User: The site on antitoxin HigA from Lentisphaerota mixes exposed aromatic rings with acidic and basic side chains, so a binder has to cover greasy surface while accommodating the charges beside it. How does this 87-residue minibinder approach that?

Target: MEIRTIKNDEEMRIMSERINAFLTAHADELDNLKPEDAEELELMSLVLGAYEDKRFHFPEPDPIDFIKFMMEQKRLKVKDIAPCFGTASRAYEVLNRKRNLTLAMIKKLHVALGCPADALIEA

Starting binder: MSEEEEFEERYFKVRQAARKVRREIFIQAEKKGLDLEKISELLDELYDELAELQALAPSEPAKKKLKKLLAEIQFLLFNFEKEARRQ

Here is the predicted structure of the unmutated complex.
């Protein structure tokens, strides 16, 4: 079967079903596929992934919104992350967008929140 | 099957589950009809698979891959909640 680039959502769905059928057909041997079959699966996954990553790309997050989200998920208060900003006062200023988020703050937030630094660096 | 092979199989499953959730959120958001129950069910399935993956204690390269995957799932959840608030 030919593997081609995907141009639209219909071709995406067809490839998704083709991958599902492949996985079902090889269910007993997924950890020991023949080299030809492993390469076919890899190519189908690569082609589908390339389309999906373009099609369903979320914009880069607003860093302040993302910090607040992570604080909610981890049930953290400003006092808990204040060391990342230096003082509680500075933390409030950054979270209220009155002071810029610096690289030094981002490095500390990455450690404290367990989130990727990329999410805190706006393009 | 080695621990590294089991990790890679489960990692692939979690990645596919996360991509499915992402696709569903986007398509539903475009139709302006987020089915929160359906997306919540997909998230539950994703977290069940993720729990199995996190239970493994593999090599340092695998831990690095896992950390990156967790970050992607956190970003996915962020975008889901943001979109749900718009509904």
């Amino acid at each position: 079967m030919e593997i081609r680039t995907i141009k639209n959502d219909e071709e995406m769905r067809i490839m998704s079903e083709r991958i599902n059928a492949f996985l079902t057909a090889h269910a007993d041997e997924l950890d020991n596929l023949k080299p030809e079959d492993a390469e076919e699966l890899e190519l189908m996954s690569l082609v589908l992934g390339a389309y999906e990553d373009k099609r369903f790309h979320f914009p880069e997050p607003d860093p302040i919104d993302f910090i607040k989200f992570m604080m909610e998920q981890k049930r953290l208060k400003v006092k808990d992350i204040a060391p990342c900003f230096g003082t509680a006062s500075r933390a409030y200023e950054v979270l209220n967008r009155k002071r810029n988020l610096t690289l030094a703050m981002i490095k500390k937030l990455h450690v404290a929140l367990g989130c990727p630094a990329d999410a805190l660096i706006e393009a | 099957m080695s621990e590294e092979e089991e990790f890679e199989e489960r990692y692939f499953k979690v990645r596919q589950a996360a991509r499915k959730v992402r696709r569903e959120i986007f398509i539903q958001a475009e139709k302006k009809g987020l089915d929160l129950e359906k997306i919540s069910e997909l998230l539950d399935e994703l977290y069940d698979e993720l729990a199995e993956l996190q239970a493994l204690a593999p090599s340092e390269p695998a831990k690095k891959k896992l950390k990156k995957l967790l970050a992607e799932i956190q970003f996915l959840l962020f975008n889901f909640e943001k979109e749900a608030r718009r509904q």

Advisor: Its first helix runs past target Glu52, Asp53, Arg55 and Phe56, while its third covers target Pro61, Phe66 and Phe69. Both touch target Phe58. All structures and outcomes here are computed, and experiments might disagree. Each variant is compared with the parent sequence, meaning the best design so far.

User: Binder Phe26 lies against target Phe56, His57 and Phe58, and binder Ile27 against Phe56. What happens to affinity with F26H and I27D?

Advisor: Predicted affinity rises, and both substitutions enter the parent sequence. His26 keeps both phenylalanine contacts and hydrogen-bonds to the backbone of target Arg55, with which Asp27 forms a salt bridge. Polar partners may suit this edge of the aromatic patch, though neither substitution can be credited alone.

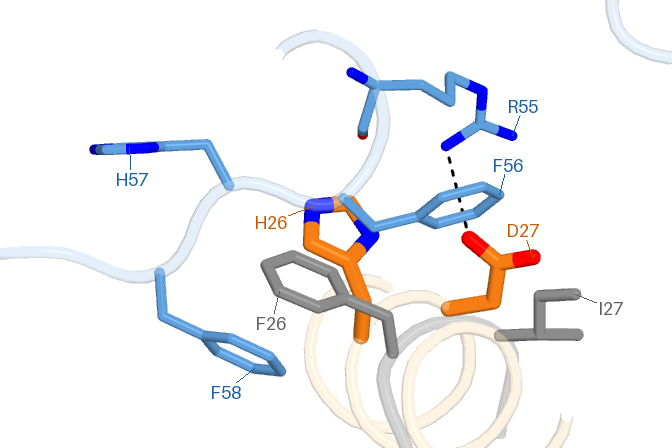
F26H and I27D, with old side chains gray, new ones orange, and target Arg55, Phe56, His57 and Phe58 blue. Here and below, any dashes link polar atoms that lie close in one sampled model; a bond that most other predictions lack is treated as absent in the text.

User: Binder Glu4 touches target Asp31, while binder Arg19 rests on target Leu48 and pairs with Glu52. Do E4T and R19M leave binding unchanged?

Advisor: No, predicted binding goes down. Thr4 only grazes Asp31, and Met19 meets target Glu52 and Phe56 with no charge to offer. Binder Arg23 also loses its bridge to Glu52, so leaving that acid unpaired may be the cost.

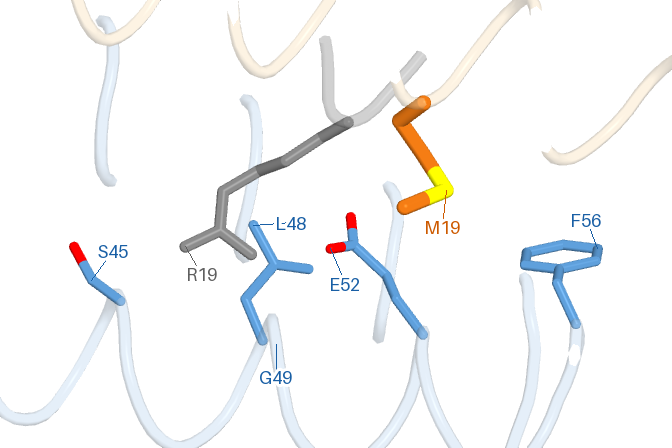
R19M beside target Leu48, Glu52 and Phe56.

User: Binder His26 bonds to the target Arg55 backbone, and binder Leu77 touches target Phe69. Which binds more tightly, the H26Y and L77K variant or the parent sequence?

Advisor: Neither; their predictions look equivalent, so the parent stays. Tyr26 retains the aromatic contacts without the hydrogen bond, while Lys77 keeps Phe69 and bonds to target Gln73. Gains and losses may cancel.

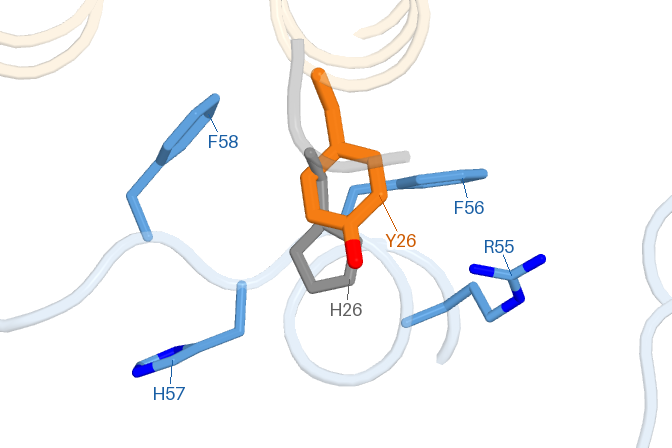
H26Y beside target Arg55, Phe56 and Phe58.

User: Do H26R and L76F compromise recognition? They replace that same histidine and binder Leu76, which just brushes target Phe58.

Advisor: Yes, predicted recognition is severely compromised. No reliable bound arrangement emerges, so contacts cannot explain the loss. Repulsion from target Arg55 or crowding by the new ring are only possibilities.

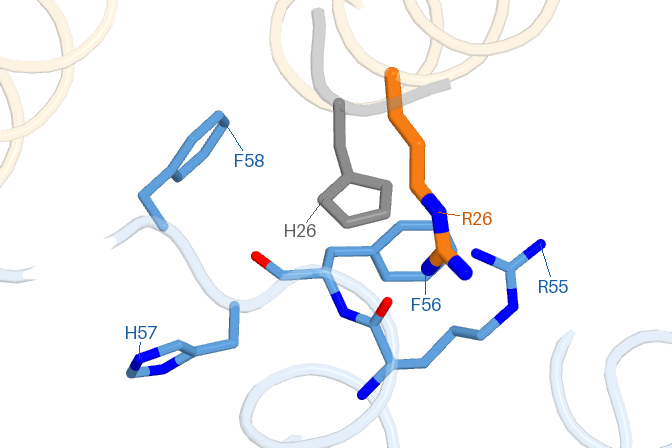
H26R laid onto the parent's pose, near target Arg55, Phe56 and Phe58.

User: Binder Ile25 contacts target Phe58, and binder Glu81 sits near the like charge of target Glu72. Do I25V and E81K favour binding or disfavour it?

Advisor: They are predicted to disfavour it. Val25 still reaches Phe58, and Lys81 lies on target Phe69 and hydrogen-bonds to Gln73. These contacts do not explain the decline, although valine may cover the ring less fully.

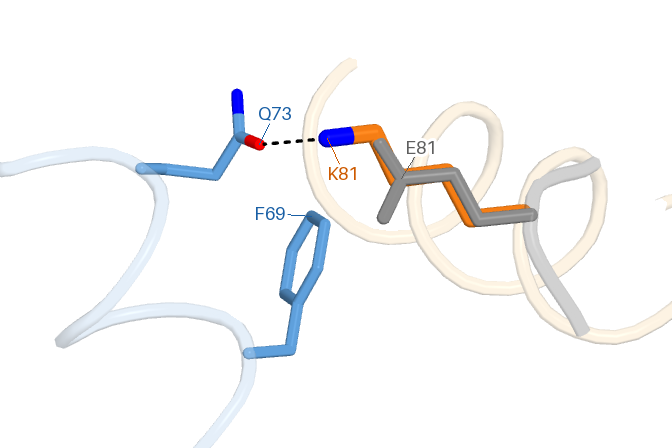
E81K beside target Phe69 and Gln73.

User: Binder Arg23 touches target Met12 and Phe56 and pairs with Glu52; binder Lys67 has no steady partner. What do R23A and K67R do to affinity?

Advisor: Computed affinity falls sharply. Ala23 keeps only Phe56, and Arg67 remains unengaged. Lost bulk at position 23 is a plausible contributor, but the pair does not isolate it.

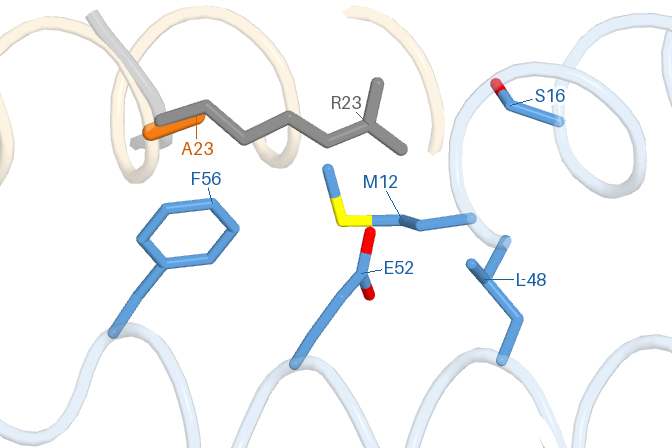
R23A beside target Met12, Glu52 and Phe56.

User: Binder Glu9 skims target Ala27 and Leu30, and binder Arg19 bridges to target Glu52. Is binding unchanged by E9D and R19Q?

Advisor: No, modelled binding goes down steeply. Asp9 grazes target Leu23, and Gln19 touches Glu52 without a salt bridge or the target Leu48 contact. A neutral amide seems a poor replacement for arginine here.

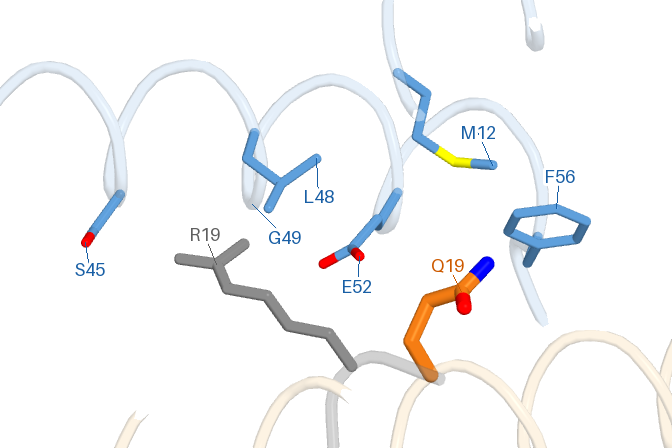
R19Q beside target Leu48 and Glu52.

User: Binder Glu4 meets target Asp31, and binder Arg23 spans target Met12, Glu52 and Phe56. Which binds more tightly, the E4H and R23I variant or the parent sequence?

Advisor: They are predicted to bind about equally, and the parent stays. His4 keeps Asp31, while Ile23 keeps only Phe56, as alanine did. Arg23's salt bridge therefore looks dispensable, perhaps because a branched hydrocarbon suits the ring. Binder Asp27's bridge to target Arg55 also disappears without a net penalty.

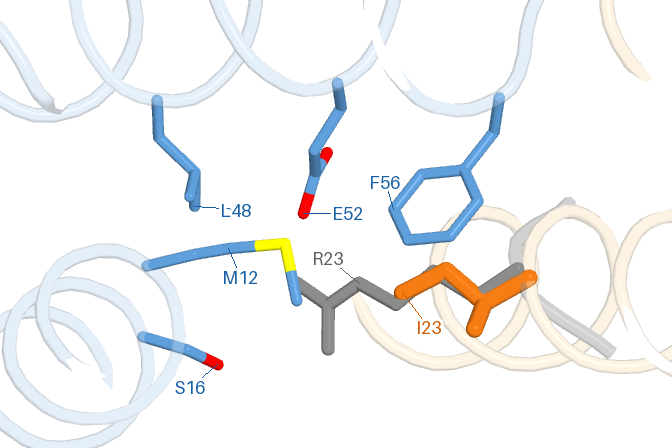
R23I beside target Met12, Glu52 and Phe56.

User: Binder Arg19 and Asp27 pair with target Glu52 and Arg55, respectively. Do R19A and D27V compromise recognition?

Advisor: Yes, predicted recognition suffers greatly. Neither new side chain holds a steady contact, and binder His26 slips off target Phe58. Removing both charge pairs probably loosens the first helix.

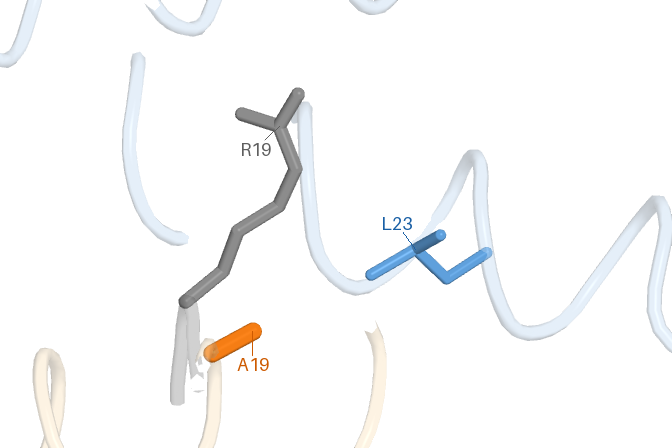
R19A with target Leu23, the old binder laid onto the new pose.

User: Binder Phe78 nestles among target Pro61, Asp65, Phe66 and Phe69, and binder Glu4 touches target Asp31. Do E4I and F78Q favour binding or disfavour it?

Advisor: They strongly disfavour it in the prediction, which leaves the binder's placement uncertain. There are no new contacts to trust, but exchanging a well-surrounded ring for a polar amide is the likelier cause.

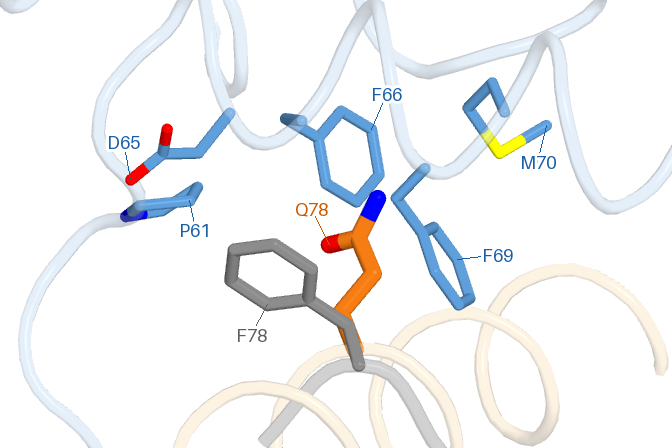
F78Q laid onto the parent's pose, near target Pro61, Phe66 and Phe69.

User: Binder Ala71 has no steady contact, and binder Phe75 lies on target Phe58 and Pro61. What happens to affinity with A71G and F75L?

Advisor: Predicted affinity rises, and both substitutions join the parent sequence. Leu75 contacts target Pro61 and Phe66, Gly71 brushes target Pro116, and binder Gln74 gains a hydrogen bond to the target Gly114 backbone. The smaller pair may let the third helix settle better, though their shares are unknown.

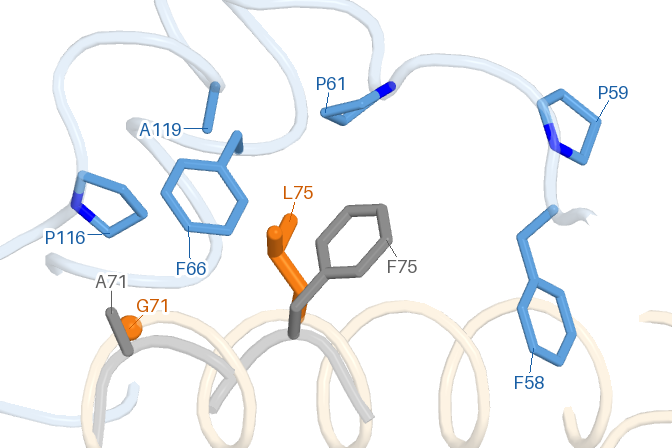
F75L and A71G beside target Phe58, Pro61, Phe66 and Pro116.

User: Binder Gln16 lightly touches target Ser16, Ile19 and Asn20, and binder Lys67 now grazes target His110. Do Q16N and K67R leave binding unchanged?

Advisor: Yes, predicted binding is about the same, and neither is kept. Asn16 hydrogen-bonds to Asn20, perhaps merely replacing a bond to water, and Arg67 finds no partner. Tolerance of K67R here points to R23A as the earlier problem.

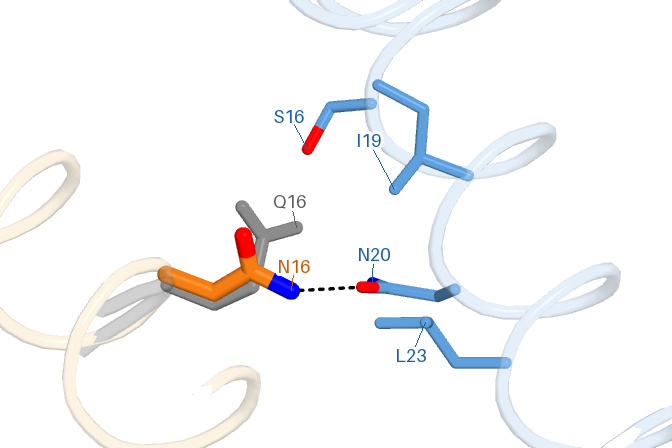
Q16N beside target Ser16, Ile19 and Asn20.

User: Binder Glu5 sits near target Asp28 and Asp31, and binder His26 against target Phe56 and Phe58. Which binds more tightly, the E5K and H26F variant or the parent sequence?

Advisor: Neither has a computed edge, so the parent stays. Phe26 touches the same rings. Lys5 meets Asp31, but binder Glu4 and Glu8 lose their contacts with that target loop, possibly offsetting any relief of repulsion.

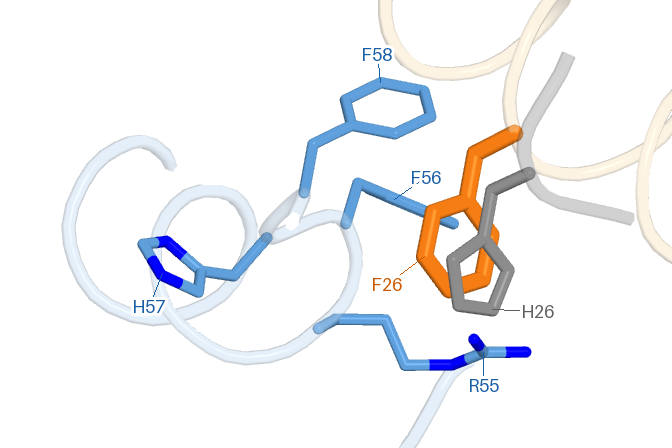
H26F beside target Phe56, His57 and Phe58.

User: Binder Phe12 rests on target Leu23 and Leu41, while binder Gly71 hardly reaches target Pro116. Do F12W and G71F compromise recognition?

Advisor: No, predicted recognition is essentially unaffected, and the parent stays. Trp12 keeps both leucines, and Phe71 reaches target Phe66, Cys115, Pro116 and Ala119. Binder Gln74 loses its backbone hydrogen bond, however, so added packing may trade against existing contacts.

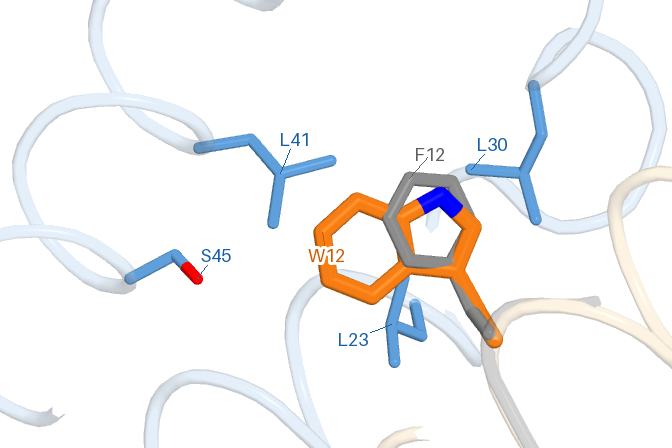
F12W beside target Leu23 and Leu41.

User: Binder Glu5 lies against target Asp28, and binder Arg23 now touches target Met12 and Phe56 without a salt bridge. Do E5K and R23K favour binding or disfavour it?

Advisor: They are predicted to disfavour it heavily. Lys5 only skims the loop around target Asp31, and Lys23 keeps just Phe56. Since E5K is tolerated alongside H26F, suspicion falls on R23K. Isoleucine also loses Met12, so the contacts leave the difference unexplained.

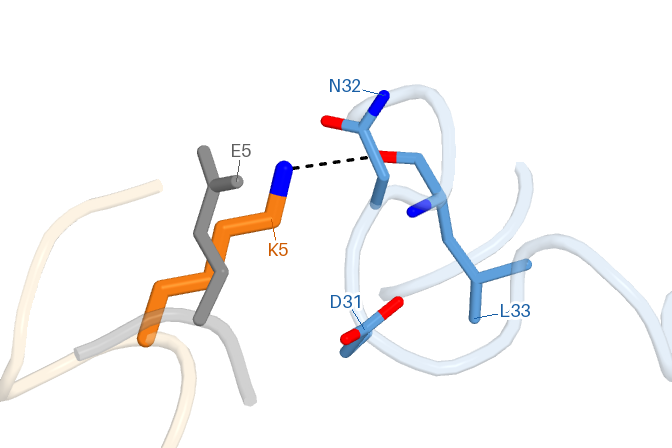
E5K near target Asp31, Asn32 and Leu33, the old binder laid onto the new pose.

User: Binder His26 touches target Phe56 and Phe58, and binder Glu81 lies on target Phe69 near Glu72. What happens to affinity with H26F and E81L?

Advisor: Expected affinity holds steady, and neither is kept. Phe26 and Leu81 preserve those aromatic contacts, suggesting that the like charges at position 81 cost little.

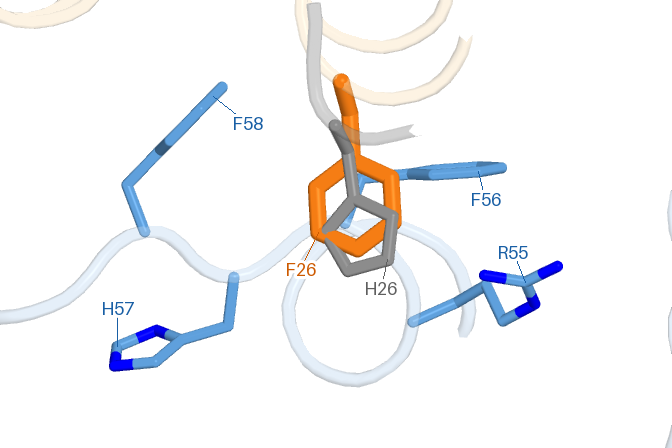
H26F beside target Arg55, Phe56 and Phe58.

User: Binder Arg15 grazes target Ser45, and binder Leu75 contacts target Pro61 and Phe66. Do R15E and L75M leave binding unchanged?

Advisor: Yes, modelled binding is much the same, so the parent stays. Glu15 has no steady partner, and Met75 keeps both of leucine's contacts, apparently filling the same nonpolar space.

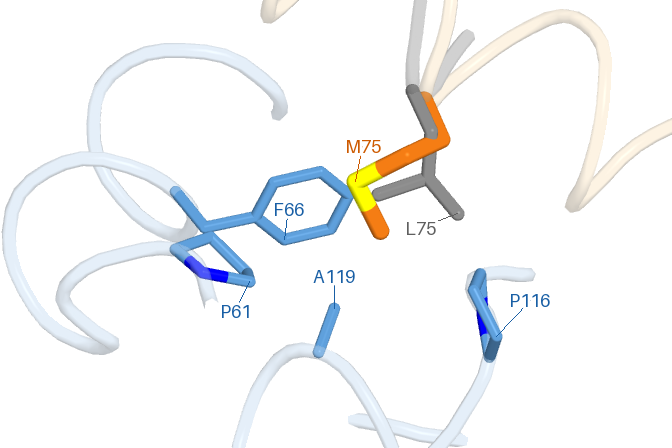
L75M beside target Pro61 and Phe66.

User: Which design comes out best overall?

Advisor: The one carrying F26H, I27D, A71G and F75L. It is predicted to bind far better than the start, with a confidently modelled interface.

Its sequence: MSEEEEFEERYFKVRQAARKVRREIHDQAEKKGLDLEKISELLDELYDELAELQALAPSEPAKKKLKKLLGEIQLLLFNFEKEARRQ

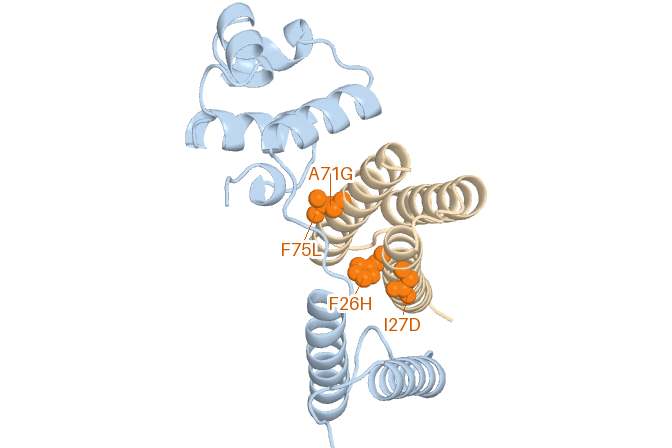
The whole final complex, target pale blue and binder pale orange, with side chains that differ from the start as orange spheres.

User: What does this target want from a binder?

Advisor: The predictions favour nonpolar packing flanked by matched charges, though paired substitutions make each assignment an inference. On the binder's third helix, they favour aromatic Phe78 and leucine or methionine at 75, against target Pro61 and Phe66. On the first, they favour Arg19 facing target Glu52, a ring at 26 against target Phe56 and Phe58, and perhaps Asp27 facing target Arg55. Position 23 accepts arginine or isoleucine, while 12, 15, 16, 71 and 77 show some latitude.

The changes to avoid are neutral replacements at 19, alanine or lysine at 23, a polar amide at 78, and the pairs H26R with L76F and I25V with E81K. Extra contacts alone do not ensure better predicted binding.